Substitutions in a nanobody against a Chloroflexota MmcQ/YjbR protein

The target is an MmcQ/YjbR family DNA-binding protein from a Chloroflexota bacterium.

Target sequence: MNRNDVADLCESLPGSWPDSPWGEDDLVYKLGNRNADGKGGKIFCFVGGGSTGSRPHAISLKADPAIVPALHQQYEAVTFPSYLNKSHWVAITLESDLPDDELEELIVDSYERILSSFSKKQQRLIRGAE

Starting nanobody, numbered sequentially along the chain: EVQLVESGGGLVQAGGSLRLFCAASGFTDNSAAMAWLRQAPGKRREWVALINRRGWTLYADSVKDRFTISRDNAKNTVSLQMNSLKPEDTAIYFCARKLPYGEYLWGQGTQVTVSS

The predicted pose of the binder on its target:
């Protein structure tokens, strides 16, 4: 999966919406209500910019802290995020040794972990269940 | 200008199968994620399945391995194959197009009734 495949998957998830909180090339996907100023919500995936420069593109996902050490040990693709809690977030280098089906599962798991941080009423609204 | 029209609903006995269809018209861009949702009598509406423009799918746990969502981009149609139907699958089924900020554009729905 490349960066655009990840963005397409994130976009398809119920209630997800894109934001660029740090500039045009700084794509994130969020859950929860947008504030009147177009902000708010909680991030479940940092997709980042469309440029790959001299380094492979990486995304950041929220993960179960119980499995984070094992992910780092199993996959070269899994690295530490720069400005996020390293116990709860992982950076994932795209097009590396992490299989696509496991990357998809990690993206959906990040979505579900962020979703679960909302009240049950808010979870229903986010998923389109009134 | 934009319309979603569901069809293929009906009455079926438990264990049976149905195939729902959704015809989409008035869209200038066929790249949006499409979904099926349902609302049972006296219940809140719930999502059932979704499909993105590349064919990636996600299912609610209650229908996983029994229902299959598919799309035909050339015909602007989305379908839901429903196998091994149970009485709890009785609902109005809605086709939906995902909008950028998490909302959906809905069709009118089609009734599915599963008798025991």
């Amino acid at each position: 999966m490349n960066r655009n495949d990840v963005a397409d998957l994130c976009e398809s998830l119920p209630g997800s919406w894109p934001d660029s909180p740090w500039g045009e090339d700084d794509l994130v996907y969020k859950l929860g209500n947008r504030n009147a100023d177009g902000k708010g919500g909680k991030i479940f995936c940092f997709v980042g910019g469309g440029s790959t420069g001299s380094r492979p593109h990486a995304i950041s996902l929220k993960a179960d802290p119980a499995i984070v050490p094992a992910l780092h040990q199993q996959y070269e693709a899994v690295t530490f995020p720069s400005y996020l809690n390293k116990s709860h977030w992982v950076a994932i280098t795209l097009e590396s040794d992490l299989p696509d089906d496991e990357l998809e599962e990690l993206i959906v798991d990040s979505y579900e972990r962020i979703l679960s941080s909302f009240s049950k009423k808010q979870q229903r609204l986010i998923r389109g269940a009134e | 200008e934009v319309q979603l029209v569901e069809s293929g609903g009906g009455l079926v006995q438990a264990g049976g199968s149905l195939r729902l269809f959704c015809a989409a018209s008035g869209f200038t861009d066929n790249s949006a994620a499409m979904a099926w949702l349902r609302q049972a009598p006296g219940k809140r509406r719930e999502w059932v399945a979704l499909i993105n423009r590349r064919g990636w799918t996600l299912y609610a746990d209650s229908v996983k391995d029994r229902f299959t969502i598919s799309r035909d981009n050339a015909k602007n149609t989305v379908s839901l194959q429903m196998n091994s139907l149970k009485p709890e699958d009785t609902a109005i089924y809605f086709c939906a197009r995902k909008l950028p900020y998490g909302e959906y554009l809905w069709g009118q729905g089609t009734q599915v009734t599963v008798s025991s």

All structures and binding outcomes here are computed predictions, not laboratory measurements.

1. R53Y/K98L/P100F. In the starting binder, our first reference, CDR2 Arg53 forms a salt bridge with target Asp8. In CDR3, Lys98 pairs with target Glu11 and hydrogen-bonds to the target backbone, while Pro100 has no steady partner. The mutant's predicted association is strongly disfavored, and no reliable pose emerges. Losing the lysine's charge and hydrogen bonds is a plausible cause, though it is not tested alone.

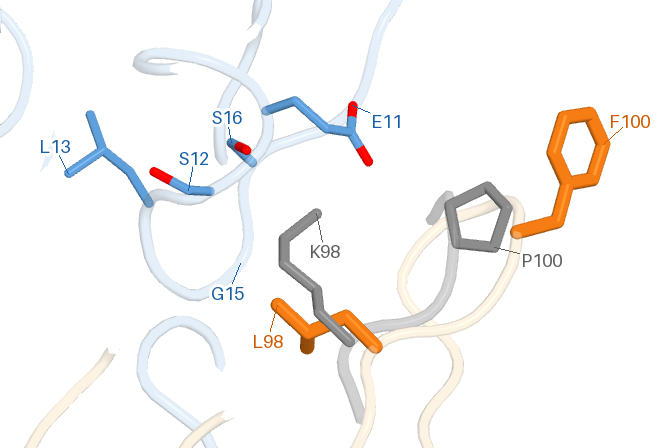
K98L/P100F overlaid on the reference pose near target Glu11 and Ser16, with old side chains gray, new ones orange and target residues blue. Only one of the repeated predictions is pictured each time, with dashes for its possible hydrogen bonds; the text follows the consensus of the predictions, so the two can differ.

2. Y101W/G102T. Binder Tyr101 in CDR3 rests against target Trp17 and Arg34, and Gly102 grazes target Gly15 and Ser16. Predicted affinity drops sharply. The mutant cannot be placed confidently, so I can only guess that the loop lacks room for larger residues or needs glycine's flexibility.

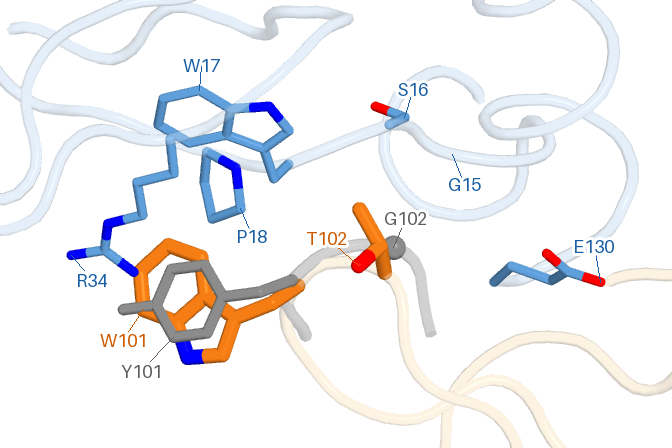
Y101W/G102T beside target Gly15, Ser16, Trp17 and Arg34.

3. N52Q/K98N/Y101T. Binder Asn52 in CDR2 lightly touches target Asp8, Leu9 and Ser12, while Lys98 holds target Glu11 and Tyr101 meets target Trp17 and Arg34. The prediction classes this mutant as strongly affinity-reducing. Its pose is uncertain, but a short, neutral asparagine probably cannot stand in for lysine.

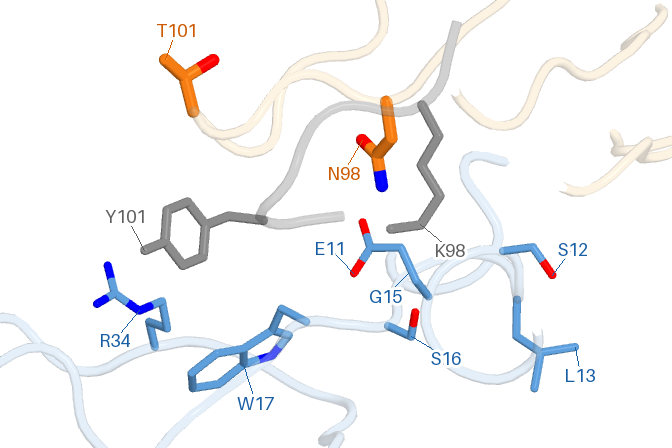
K98N/Y101T on the reference pose, near target Glu11, Trp17 and Arg34.

4. A33M/G102N. Binder Ala33 in CDR1 sits against target Ser12, and Gly102 skims target Gly15 and Ser16. Modelled association is heavily disfavored relative to the reference. No dependable pose results, and either larger side chain could be crowding the interface.

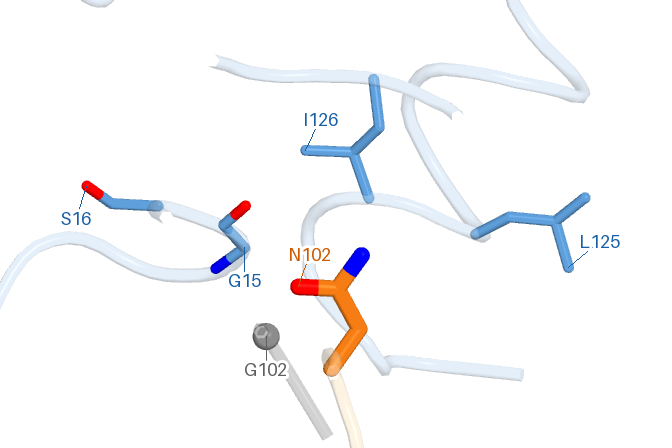
G102N with target Gly15 and Ser16.

5. R53S/L58M/Y104H. Binder Arg53 pairs with target Asp8, CDR2 Leu58 brushes target Leu13, and CDR3 Tyr104 brushes target Pro14 and Arg127. Predicted affinity is about flat, so the reference stays. Ser53 loses the salt bridge, Met58 settles against target Leu13 and Val108, and His104 remains peripheral. Either that bridge is dispensable or the added packing offsets it.

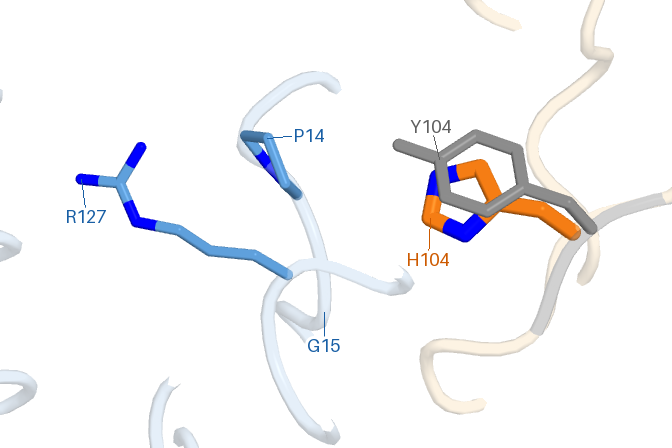
Y104H with target Pro14, Gly15 and Arg127.

6. A33S/W56F. Binder Ala33 touches target Ser12, while Trp56 in CDR2 covers target Leu9, Leu13 and Val108 and hydrogen-bonds to target Glu104. The mutant is predicted to be affinity-enhancing and becomes the reference. Ser33 adds a hydrogen bond to target Glu11, and binder Asn52 gains one to the backbone of target Asp8. Phe56 lies against target Leu9 and Glu104. The new polar bonds may outweigh the smaller ring, but the two substitutions cannot be separated.

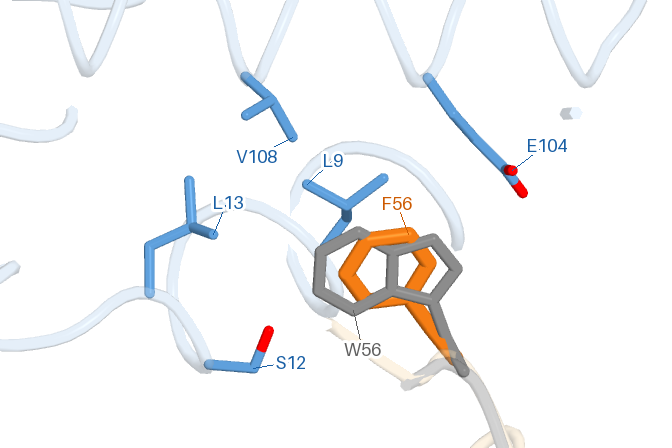
W56F among target Leu9, Leu13, Glu104 and Val108.

7. F56Y/L58P/G102K. Binder Phe56 contacts target Leu9 and Glu104, Leu58 contacts target Val108, and Gly102 lies beside target Gly15 and Ser16. Association is predicted to be far less favorable. There is no trustworthy pose to inspect, but proline may distort the strand after the CDR2 loop, and lysine may not fit at 102.

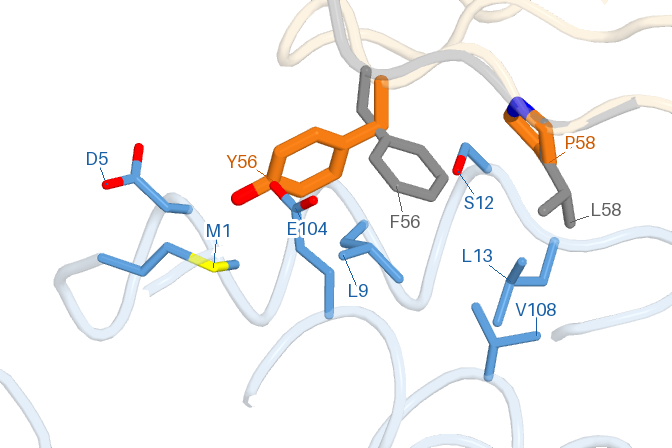
F56Y/L58P on the reference pose, near target Leu9, Glu104 and Val108.

8. S31T/R54Q. Binder Ser31 in CDR1 has no stable contact, whereas Arg54 in CDR2 bridges to target Asp5 and Asp8. Computed affinity falls steeply. Thr31 stays unengaged, Gln54 makes only a hydrogen bond to target Asp8, and the bonds gained in mutant 6 disappear. Removing positive charge from this acidic helix is the likely cost.

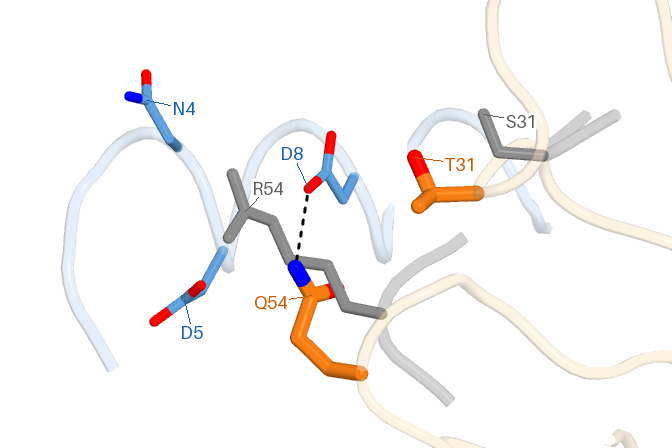
S31T/R54Q with target Asp5 and Asp8.

9. N52S/R53S/F56L. Binder Asn52 bonds to the backbone of target Asp8, Arg53 leans on that same residue, and Phe56 meets target Leu9 and Glu104. This combination is modelled as strongly affinity-reducing. Both serines hydrogen-bond to target Asp8, but Leu56 keeps only target Leu9, and framework Arg44 loses its bridge to target Glu130. The new bonds apparently cannot make up for these losses.

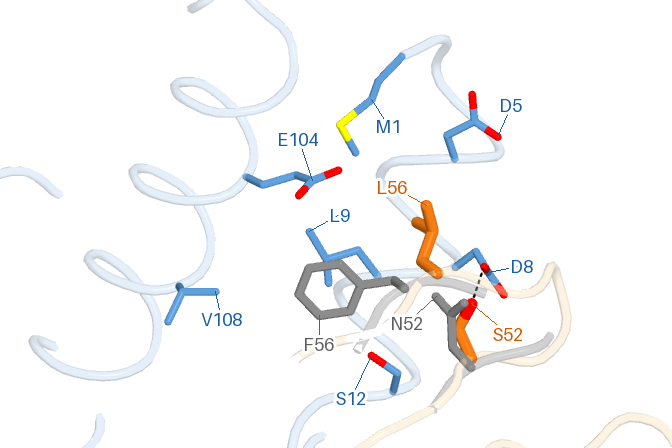
N52S/F56L near target Asp8, Leu9 and Glu104.

10. F56Y/Y101F/G102R. Binder Phe56 rests on target Leu9 and Glu104, Tyr101 rests on target Arg34, and Gly102 skirts target Gly15 and Ser16. Predicted association is strongly disfavored, with no settled pose. Every mutant replacing Gly102 fares badly, which suggests a need for glycine, although other substitutions always accompany the change.

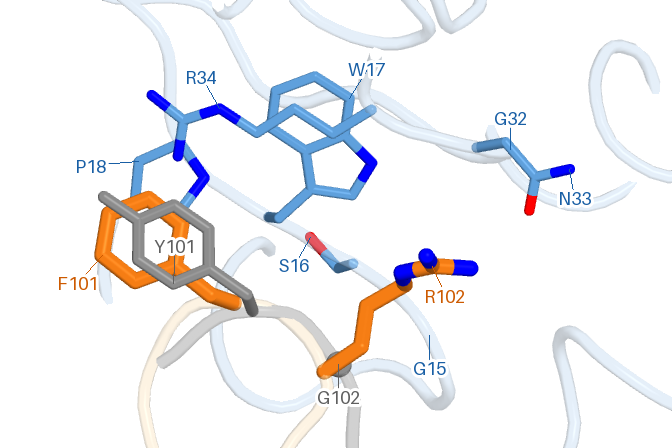
Y101F/G102R near target Gly15, Ser16 and Arg34.

11. F56W/L99E/Y101D. Binder Phe56 touches target Leu9 and Glu104, CDR3 Leu99 has no regular partner, and Tyr101 touches target Arg34. Predicted affinity goes up, and this becomes the reference. Trp56 recovers target Leu13, Val108 and the Glu104 hydrogen bond. Glu99 only grazes target Glu11, Asp101 bonds through its own backbone to target Arg34, and binder Lys98 gains bonds to target Leu13 and Ser16. Fuller hydrophobic coverage and a better-seated CDR3 could both contribute.

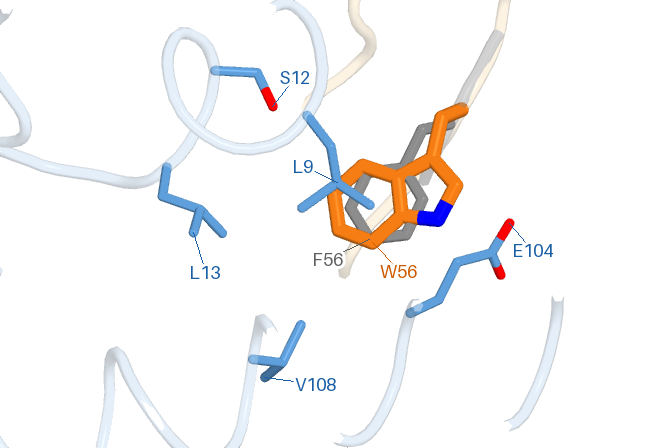
F56W among target Leu9, Leu13, Glu104 and Val108.

12. N30S/S31T/E103D. Binder Asn30 and Ser31 in CDR1 make no lasting contact, while Glu103 in CDR3 pairs with target Arg34. The mutant is predicted to be roughly affinity-neutral and is not kept. The CDR1 positions remain unengaged, and the shorter Asp103 loses the bridge. That bridge may be worth little, or a new bond from binder Tyr104 to the backbone of target Gly15 may compensate.

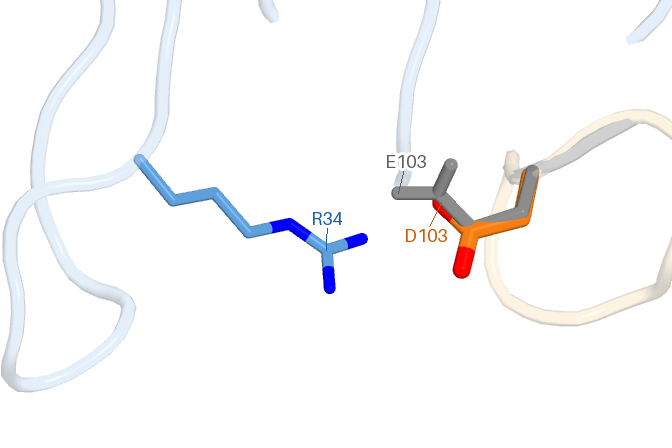
E103D with target Arg34.

13. N30S/R54Q/P100R. Binder Asn30 has no steady contact, Arg54 bridges to target Asp5 and Asp8, and Pro100 just reaches target Pro18. Predicted association is favored over the reference, and all three substitutions carry forward. Ser30 stays unengaged and Gln54 hydrogen-bonds to target Asp8. Arg100 bridges to target Asp8 and Glu11, while binder Arg53 shifts its bridge from Asp8 to Glu11. R54Q also appears in the poor mutant 8, so my inference is that Arg100 now supplies the charge it removes.

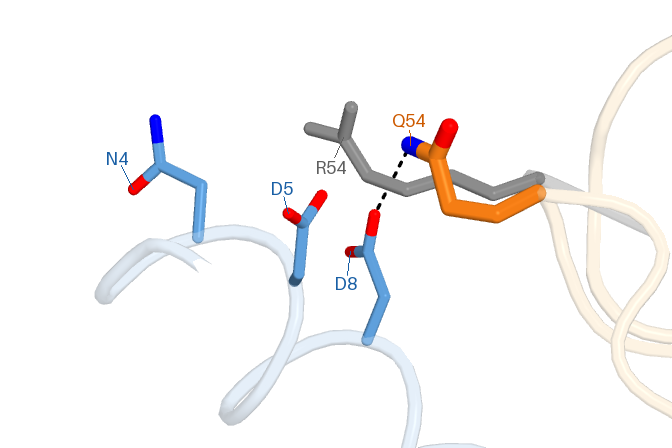
R54Q with target Asn4, Asp5 and Asp8.

14. R53H/K98N/Y104I. Binder Arg53 pairs with target Glu11, Lys98 bonds to the backbone of target Glu11, Leu13 and Ser16, and Tyr104 contacts target Gly15 and Ala129. Computed affinity is far down, and the binder has no convincing placement. Losing two positive charges and the lysine's bonding network is a likely explanation.

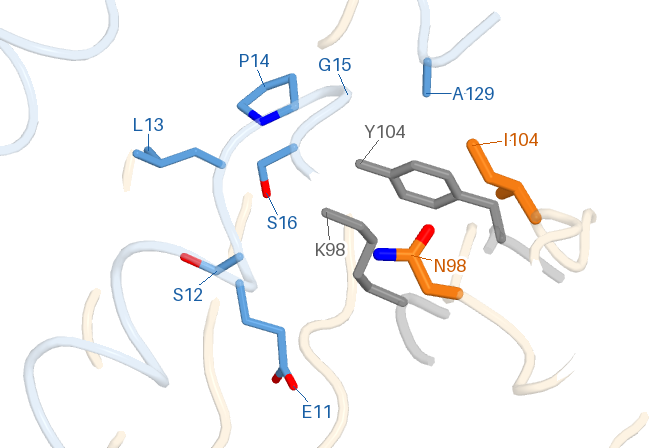
K98N/Y104I on the reference pose, near target Glu11, Gly15, Ser16 and Ala129.

15. S31K/R100P/D101Y. Binder Ser31 is unengaged, Arg100 bridges to target Asp8 and Glu11, and the Asp101 backbone bonds to target Arg34. The prediction rates this mutant as strongly affinity-reducing. Lys31 finds no partner, Pro100 only brushes target Trp17 and Pro18, and Tyr101 leans on target Arg34. As in mutant 8, neither 54 nor 100 is arginine, which supports the charge explanation.

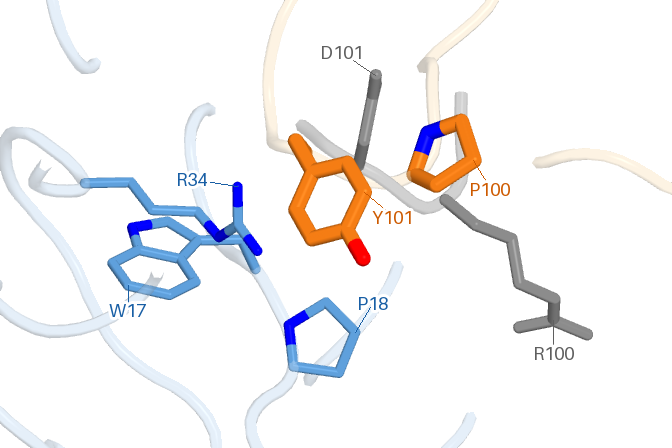
R100P/D101Y near target Trp17, Pro18 and Arg34, with the reference laid onto the mutant's pose.

16. R53K/D101V. Binder Arg53 contacts target Asp8 and Glu11, and Asp101 bonds to target Arg34. Modelled association is greatly disfavored. Without a credible pose, the contacts cannot explain why. Lysine preserves the charge at 53, so I tentatively suspect that the branched, nonpolar valine unsettles CDR3.

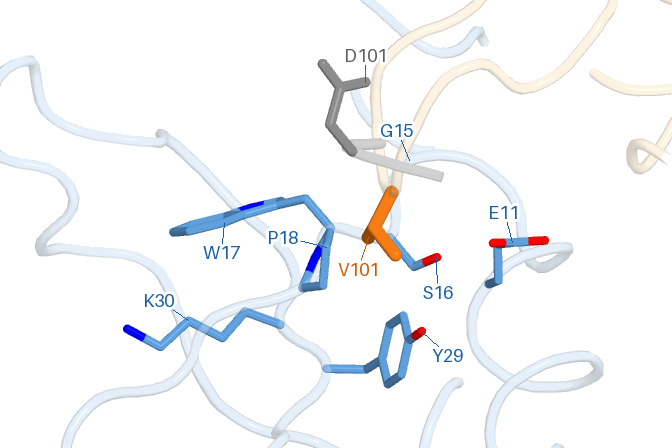
D101V on the reference pose, near target Ser16, Trp17 and Pro18.

17. W56F/K98R/R100P. Binder Trp56 covers the hydrophobic patch around target Leu9, Lys98 grips the target backbone, and Arg100 pairs with target Asp8 and Glu11. Predicted affinity plunges, leaving no reliable pose. Phe56 is tolerated in mutant 6, so losing Arg100 or putting a bulkier group at 98 seems more likely responsible.

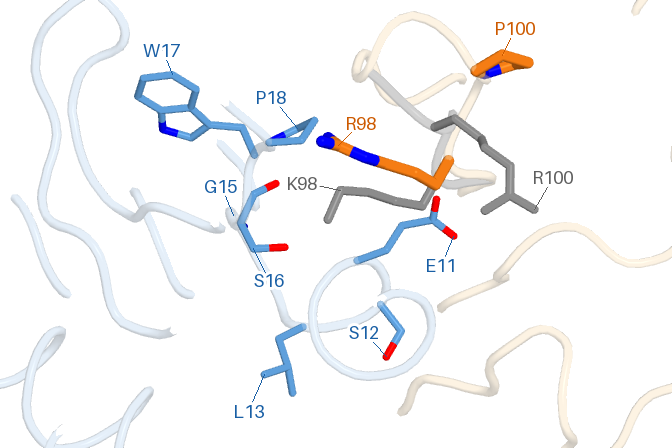
K98R/R100P on the reference pose, near target Glu11, Leu13 and Ser16.

The best design overall is mutant 13, which carries N30S/A33S/R54Q/L99E/P100R/Y101D relative to the start. It is predicted to bind far better than the starting nanobody, with a confidently modelled interface.

Final sequence: EVQLVESGGGLVQAGGSLRLFCAASGFTDSSASMAWLRQAPGKRREWVALINRQGWTLYADSVKDRFTISRDNAKNTVSLQMNSLKPEDTAIYFCARKERDGEYLWGQGTQVTVSS

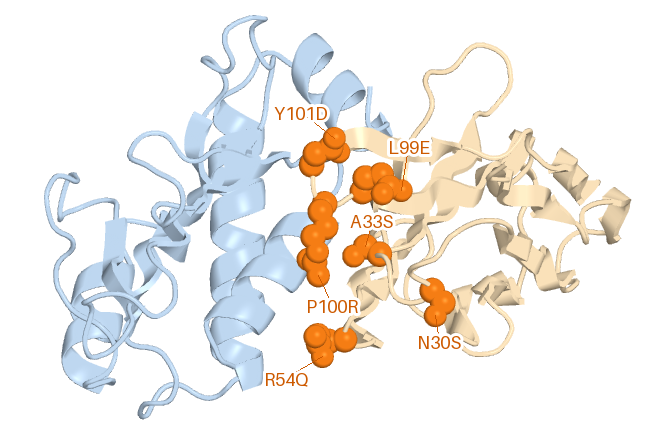
The final complex, with the target pale blue, the binder pale orange and side chains that differ from the start as orange spheres.

The predictions favor positive charge facing the target's acidic helix around Asp8 and Glu11, with arginine at binder position 100 or, failing that, 54. They also favor lysine at 98, whose amine bonds to the backbone of target Glu11, Leu13 and Ser16. An aromatic residue at binder 56 suits the patch of target Leu9, Leu13 and Val108, with tryptophan covering more than phenylalanine. The best design keeps a small serine at 33, aspartate at 101 and glycine at 102. Its framework residues Leu37, Arg44, Arg45, Trp47 and Trp106 meet the target's C-terminal end, though no mutant tests them.

The predictions disfavor mutants that replace binder Lys98 or Gly102, or that leave both 54 and 100 without arginine. Conservative changes at 30, 31 and 103 appear tolerated. Since every mutant combines substitutions, these preferences are inferred from recurring patterns.